# Editing a nanobody against a MIF4G domain-containing protein

The target is a MIF4G domain-containing protein from Oxyuridae.

Target sequence: MSENRKQQLQVDALGVLSGIPAEKLADHLHQRWLSDECFYRLPAMILAHLYRVDESDGTLMSCCLMHLLSDFRARDSIRKTSPLMFRNSVKVLAEMFSVYRNFDAVVSECLNVPLFVSLQMLADKTASEKDIQVLAEILSSHGILLSTVKPKLCDDLVIQVRNHLCDSNFTSTTRRLLLKINDLWTYNWELDSAPECILSFYGKTSKEPEEVEPKPQKRFQYMEQESVV

Starting nanobody, numbered sequentially like the target: QVQLVESGGGLVQPGGSLRLSCAASGFTFKYYIMNWYRQVPGQGLEWVTSILLDGSALYADSVKGRFTVSRDNPKSTVSLQMNSLKPEDTGVYYCMARIVFSPKDQHWGQGTQVTVSS

Co-folded model of the target and the binder:
């Protein structure tokens, strides 16, 4: 069962429990999002779903926001107690940021600092390999959004990824992920725009390029080399 | 029954200061984003500042560095400290409360007059 299908079944189950008071539901979501590293998409999916069916509960959204802000305020303590819980809190913050951005511009603007400070912590001098993996996963999933909201801070995160690629002794799997982030950044967070050799390196099925249009000057240089054939 | 009551307005000379207050009742204050708007004579309603549940704040460019919003969740009050007042700050100042993602459930006070004049 795919992770998305499993998460959809969880959303449906929580829909059956919609009679639960909003504060208690938010507390249950919060306990799960800190402890379960696979749970981080579900709170955002629930809130987005309730919006789409015009059954949004402003109290639930406020209670979840209070938990996000509380997690950020306590970020150093959470990280010292459990690096896993810290990584989980940042993953949820990134997912919830994209939801609040669609629904409430004031909230999303105020979440910029919590989000980017937390992301920078995942790449700081004390970052573990798992911390860097989580940062790279967030950049892979949300790079377009992050670069739109705070392009300079997003670029700084990519530079920190490059520094770790150069300076840290990570596994091959992690280094491939960091290289992928750099390629995504180079191709404006749309890897399908990358040359076939890059796609093949990551093991992706190639897509037929709809718009393979070389620049005239570079095309002239390339065509002169190939016309010798 | 939701009520927002603004106070602290008045007449002040340019460069002076005022502190506005908004007392809220009839809702769970800690879950609400609190806002200040102003009606400038001859113009529409202008957003001044918003303050989130935790005290995080945003300001209009025209008031940054001069105005400070704060909230006291136990007392259900929001305050606006206005320093270095200018004649262009003259207007009726309204407190507005809304919950996260509820554009239809905005609650407004009746306003308090601020006049900045020599």
């Amino acid at each position: 069962m795919s992770e998305n299908r499993k998460q959809q079944l969880q959303v449906d189950a929580l829909g059956v429990l919609s009679g639960i008071p909003a504060e208690k539901l938010a507390d249950h979501l919060h306990q799960r999002w800190l402890s379960d590293e696979c749970f981080y998409r579900l709170p955002a999916m629930i809130l987005a779903h309730l919006y789409r069916v015009d059954e949004s509960d402003g109290t639930l959204m406020s209670c979840c926001l209070m938990h996000l802000l509380s997690d950020f305020r306590a970020r150093d303590s959470i990280r010292k107690t459990s690096p896993l819980m810290f990584r989980n809190s940042v993953k949820v913050l990134a997912e919830m940021f994209s939801v609040y951005r669609n629904f409430d511009a004031v909230v999303s603007e105020c979440l910029n600092v919590p989000l980017f400070v937390s992301l920078q912590m995942l790449a700081d001098k004390t970052a573990s390999e798992k911390d860097i993996q989580v940062l790279a996963e967030i950049l892979s999933s949300h790079g377009i959004l992050l670069s739109t909201v705070k392009p300079k801070l997003c670029d700084d995160l990519v530079i920190q990824v490059r520094n770790h690629l150069c300076d840290s002794n990570f596994t091959s799997t992690t280094r491939r992920l960091l290289l992928k982030i750099n390629d995504l950044w180079t191709y404006n967070w749309e890897l399908d725009s990358a040359p076939e050799c890059i796609l093949s390196f990551y093991g992706k099925t190639s897509k037929e390029p709809e718009e393979v249009e070389p620049k005239p000057q570079k095309r002239f240089q390339y065509m002169e080399q190939e016309s010798v054939v | 029954q939701v009520q927002l009551v603004e106070s602290g307005g008045g007449l002040v000379q340019p460069g002076g200061s005022l502190r506005l207050s908004c007392a809220a009742s009839g809702f769970t204050f800690k879950y609400y984003i609190m806002n200040w708007y102003r009606q400038v004579p001859g113009q529409g309603l202008e957003w001044v500042t918003s303050i989130l549940l935790d005290g995080s704040a945003l300001y209009a460019d025209s008031v940054k560095g001069r105005f400070t919003v704060s909230r006291d969740n136990p007392k259900s009050t929001v305050s606006l400290q206005m320093n270095s007042l200018k004649p262009e700050d003259t207007g009726v100042y309204y407190c507005m409360a809304r919950i996260v993602f509820s554009p239809k459930d905005q609650h407004w006070g009746q306003g308090t007059q601020v006049t900045v004049s020599s």

All structures and binding changes here are computed predictions, not measurements.

## L53V/D54N: L53→V and D54→N in CDR2

The binder's L53 rests against target S62 and M66, and its D54 against target L69. Does L53→V/D54→N improve binding over the starting design?

Prediction: No, binding declines.

V53 trades S62 for L65 and keeps M66, while N54 stays on L69. Shorter reach or the lost charge could be responsible.

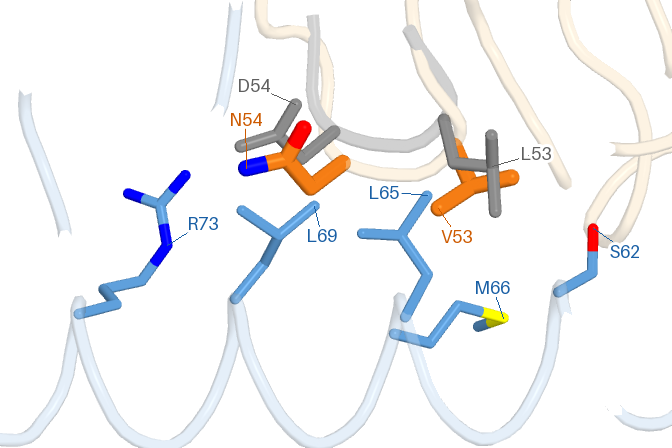
L53→V/D54→N near target S62, L65, M66 and L69, with old side chains gray, new ones orange and target residues blue. Dashes in these pictures mark polar contacts in a single prediction; the discussion ignores those that don't recur across predictions.

## R98→D/F101→Y

In CDR3, R98 forms a salt bridge with target D104. F101 touches target Y51, S56, M61 and F103 and hydrogen-bonds through the backbone to D104. Is this candidate at least as good as the running best?

Prediction: No, it falls far short.

D98 puts like charges together at D104, and Y101 loses F103 and the backbone bond. Repulsion is plausible, though either edit could contribute.

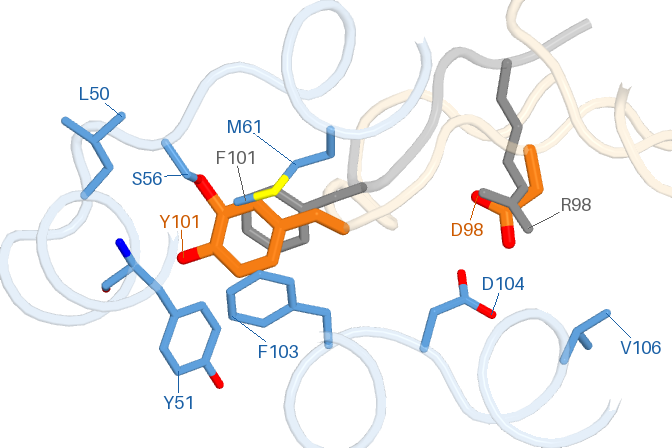
R98→D/F101→Y near target Y51, M61, F103 and D104.

## S50→E/S56→H

In CDR2, S50 grazes target V106 and S56 lies against target C110. What happens to binding?

Prediction: Decline, and a large one.

E50 still only grazes V106, H56 finds no lasting partner, and binder L58 loses target V106, E109 and C110. One or both larger side chains may push this stretch away.

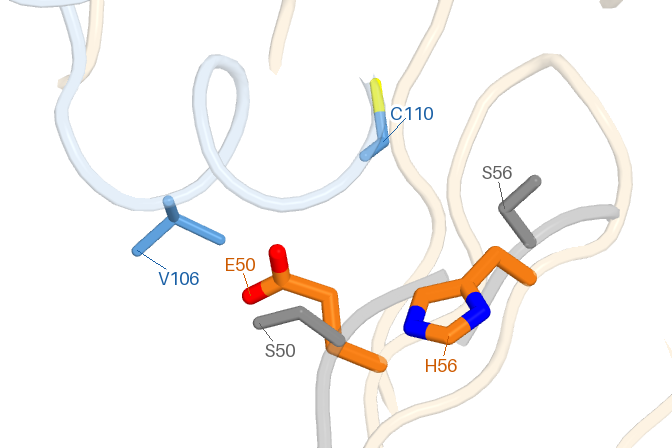
S50→E/S56→H beside target V106 and C110.

## S56→T

Now only the binder's S56, which touches target C110, changes. Does binding improve on the running best?

Prediction: No, it is about on a par.

T56 keeps C110 and hydrogen-bonds to target R73. An exposed hydrogen bond competes with water, which may explain the lack of gain.

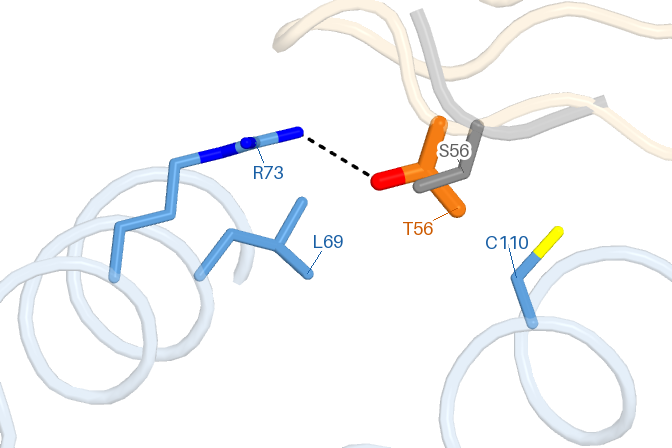
S56→T near target L69, R73 and C110.

## R98→Y

Tyrosine replaces the CDR3 arginine that pairs with D104, in a target loop. Does this candidate reach the bar set by the running best?

Prediction: Yes, and it surpasses it.

Y98 both hydrogen-bonds to D104 and lies against it. That combination apparently outweighs losing the salt bridge, binder V100's contact with target V107 and binder F101's backbone bond. R98→Y is carried forward.

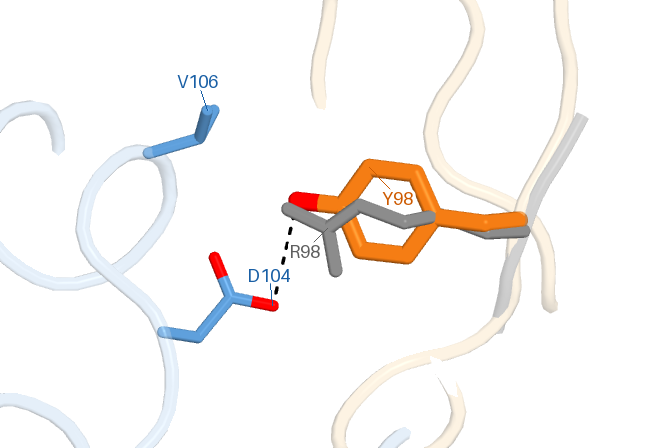
R98→Y beside target D104 and V106.

## S50→R

In the running best, the binder's S50 sits against target V106. Which word describes the effect of arginine here?

Prediction: Decline, by a wide margin.

R50 still touches V106, and binder Y31 and V100 gain target M66 and V107, respectively. But binder L58 loses V106 and E109, and Y98 loses its hydrogen bond. As with glutamate earlier, a long, charged side chain seems to dislodge L58.

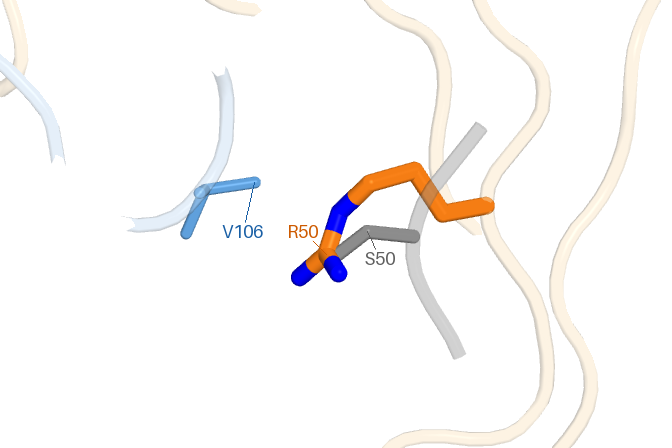
S50→R beside target V106.

## S56→T/F101→M

The binder's S56 now only brushes target R73 and C110, while its F101 contacts target M61, Y100 and F103. Does this pair bind better than the running best?

Prediction: Yes, binding improves.

T56 hydrogen-bonds to R73 and rests on C110. M101 keeps phenylalanine's partners, adds target Y51 and restores the backbone bond to D104, while binder V100 gains target S62 and L65. Flexible methionine may seat CDR3 better, but it is never tested alone. Both edits are carried forward.

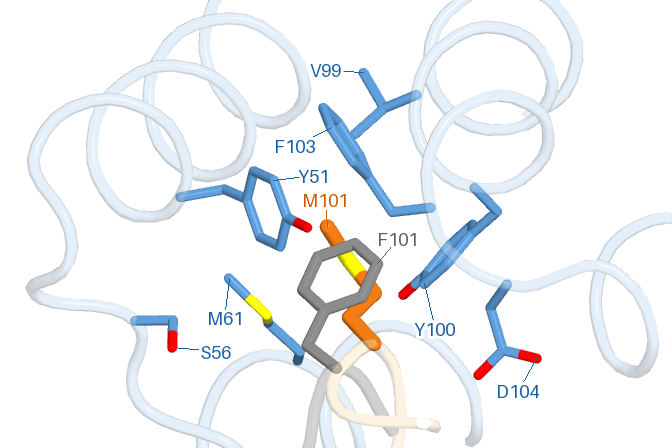
F101→M among target Y51, M61, Y100, F103 and D104.

## L53→I/V100→I

The binder's L53 touches target S62 and M66, and its V100 nestles among target M61, S62, L65 and Y100. Does this candidate at least equal the running best?

Prediction: No, it falls short.

I53 adds L65, whereas I100 keeps only M61 and picks up V107. Binder L52 loses V107, and M101 gains target S56 but loses target Y100 and its backbone bond. Crowding at position 100 is one possible explanation.

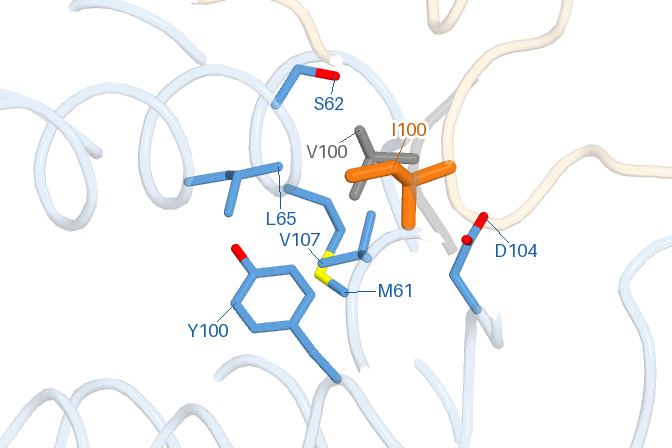
V100→I near target M61, S62, L65, Y100 and V107.

## I33→G/Y98→F

I33, in CDR1, lightly touches target D104, V106 and V107. Binder Y98 lies against D104 and hydrogen-bonds to it. What is the consequence for binding?

Prediction: Decline, a steep one.

No reliable binding pose emerges. Glycine removes a side chain and phenylalanine removes a hydroxyl, and either loss might unsettle the interface.

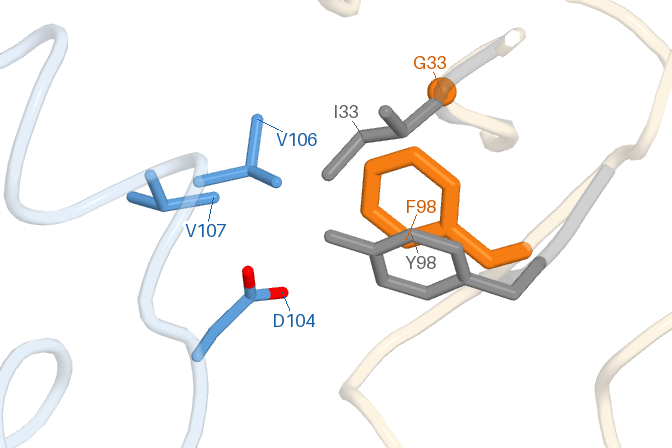
I33→G/Y98→F laid onto the earlier design's pose, near target D104, V106 and V107.

## I33→E

Here the binder's I33, at the fringe of target D104, V106 and V107, changes alone. Is binding improved over the running best?

Prediction: No, it declines sharply.

Again the pose is uncertain. Glutamate would bring negative charge near an aspartate and two valines. Taken with the glycine candidate, this suggests that isoleucine's nonpolar bulk matters despite its light contacts.

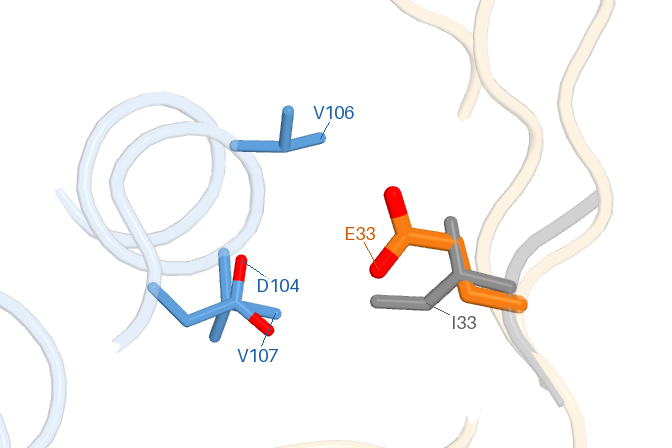
I33→E near target D104, V106 and V107.

## S102→V

S102, in CDR3, has no consistent contact with the target. Does valine here meet the standard of the running best?

Prediction: Yes, it roughly matches it.

V102 just brushes target G58, and binder D54 gains target M66. The position is probably too peripheral for this edit to matter, and serine stays.

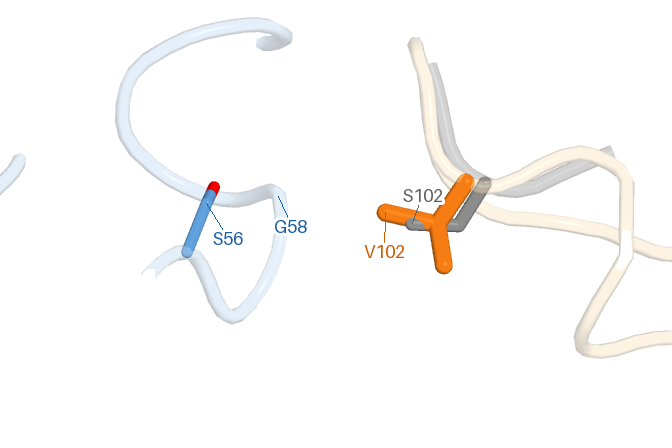
S102→V near target S56 and G58.

## L52→Y/Y98→N

The binder's L52 rests on target V107 and C110, and its Y98 holds target D104. What verdict sums up the change in binding?

Prediction: Decline, and a severe one.

The candidate has no dependable pose. Tyrosine may be too bulky at 52, or asparagine too short at 98; the pair cannot tell us which.

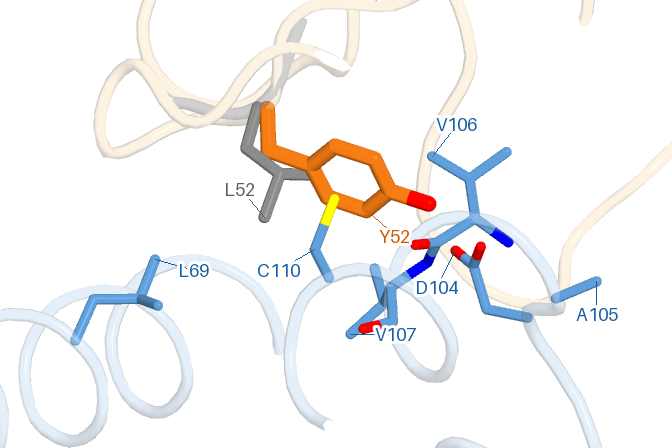
L52→Y laid onto the earlier design's pose, near target L69, V106, V107 and C110.

## M101→E

The binder's M101 contacts target Y51, M61, Y100 and F103, with a backbone bond to D104. Does glutamate give better binding than the running best?

Prediction: No, binding is about level.

E101 instead lies along target G58, T59, M61 and S62, hydrogen-bonding to S62 and the backbone of L60, M61 and S62. Binder Y31 loses its backbone bond to S62, I99 loses G58, and V100 loses L65. The new polar bonds seem to offset those losses and the abandoned aromatic patch. Methionine stays.

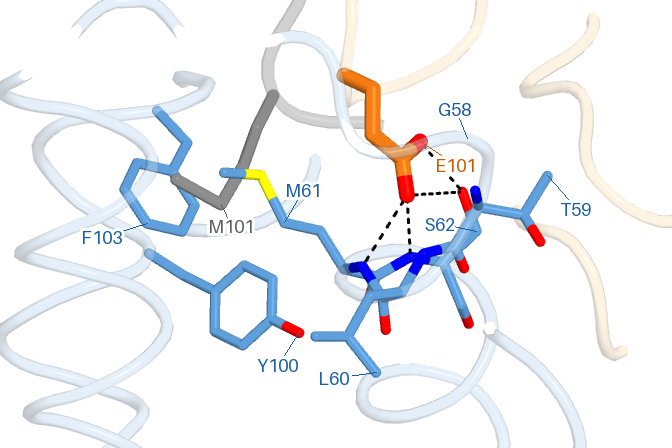
M101→E near target G58, T59, L60, M61 and S62.

## Y31→D

Y31, in CDR1, hydrogen-bonds to target E23, covers T59, S62 and C63, and makes a backbone bond to S62. Does aspartate clear the bar of the running best?

Prediction: No, it falls well below it.

D31 keeps S62 and hydrogen-bonds to T59, but loses E23 and C63. Binder L52 loses target V107, while D54 gains target M66. A short acid probably cannot replace the ring's coverage, and it is a poor partner for E23.

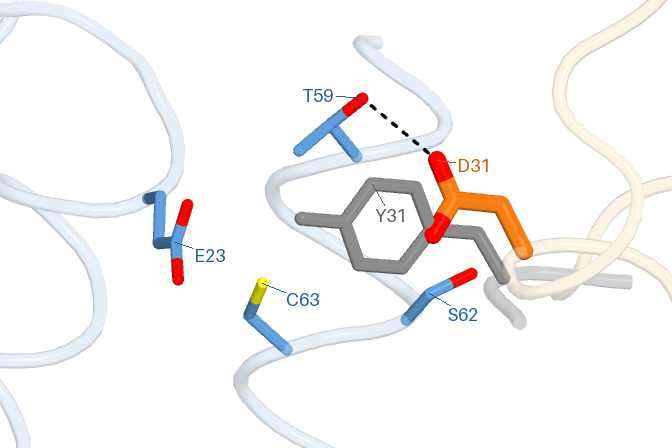
Y31→D near target E23, T59, S62 and C63.

## L52→I/L53→I

In CDR2, L52 touches target V107 and C110, and L53 touches target S62 and M66. Give a verdict on the effect on binding.

Prediction: Improvement.

I52 trades V107 for L69 while keeping C110, I53 adds L65, and binder D54 gains M66. Branching nearer the backbone may fit these nonpolar helical surfaces better. Neither edit is isolated, although the result strengthens the suspicion that V100→I hurt the earlier pair containing L53→I. Both edits are kept.

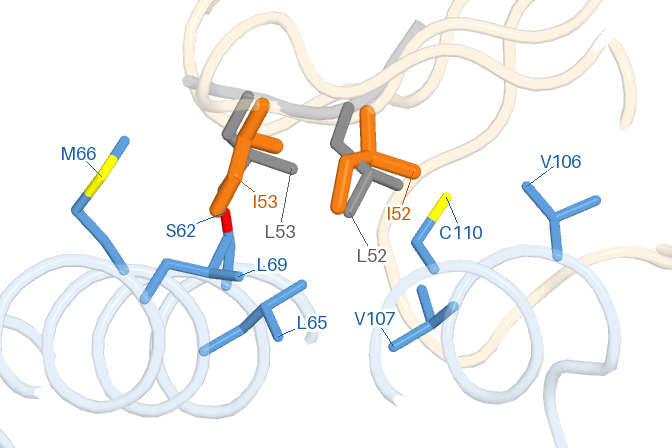
L52→I/L53→I among target S62, L65, M66, L69, V107 and C110.

## What this target wants from a binder

The best design carries L52→I/L53→I/S56→T/R98→Y/F101→M. It is predicted to bind far better than the start, with a confidently modelled interface.

Final sequence: QVQLVESGGGLVQPGGSLRLSCAASGFTFKYYIMNWYRQVPGQGLEWVTSIIIDGTALYADSVKGRFTVSRDNPKSTVSLQMNSLKPEDTGVYYCMAYIVMSPKDQHWGQGTQVTVSS

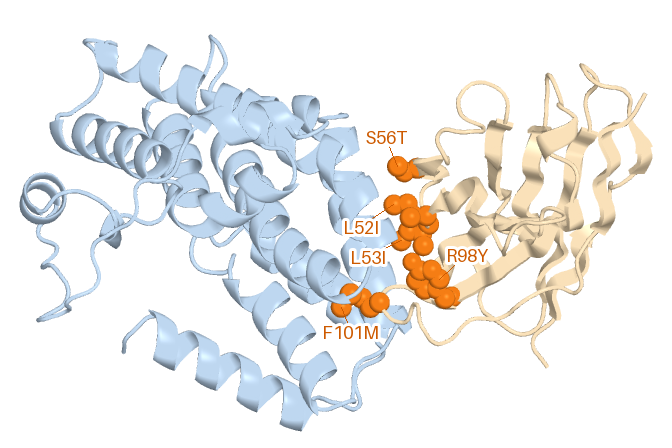
The final complex, with the target pale blue, the binder pale orange and side chains that differ from the start as orange spheres.

The predictions favor nonpolar coverage of the target's helices, with well-placed polar bonds. In CDR1, that means tyrosine at 31, reaching target E23 and covering T59, S62 and C63, and isoleucine at 33 against target V107.

In CDR2, they favor small serine at 50 and isoleucines at 52 and 53, facing target L65, M66, L69 and C110. Binder D54 forms a salt bridge with target R73 in the final model. Serine or threonine suits position 56, and L58 should stay against target V106, E109 and C110.

In CDR3, they favor tyrosine at 98 for target D104, I99 against target G58, and compact valine at 100 beside target M61 and L65. Position 101 accepts methionine against the target's aromatic residues or glutamate bonded to its backbone, and 102 accepts serine or valine.

The clearest things to avoid are acids at binder positions 31 and 33 and a long, charged residue at 50. Paired edits also caution against acid at 98, losing tyrosine's hydroxyl there, and extra bulk at 52, 56 or 100.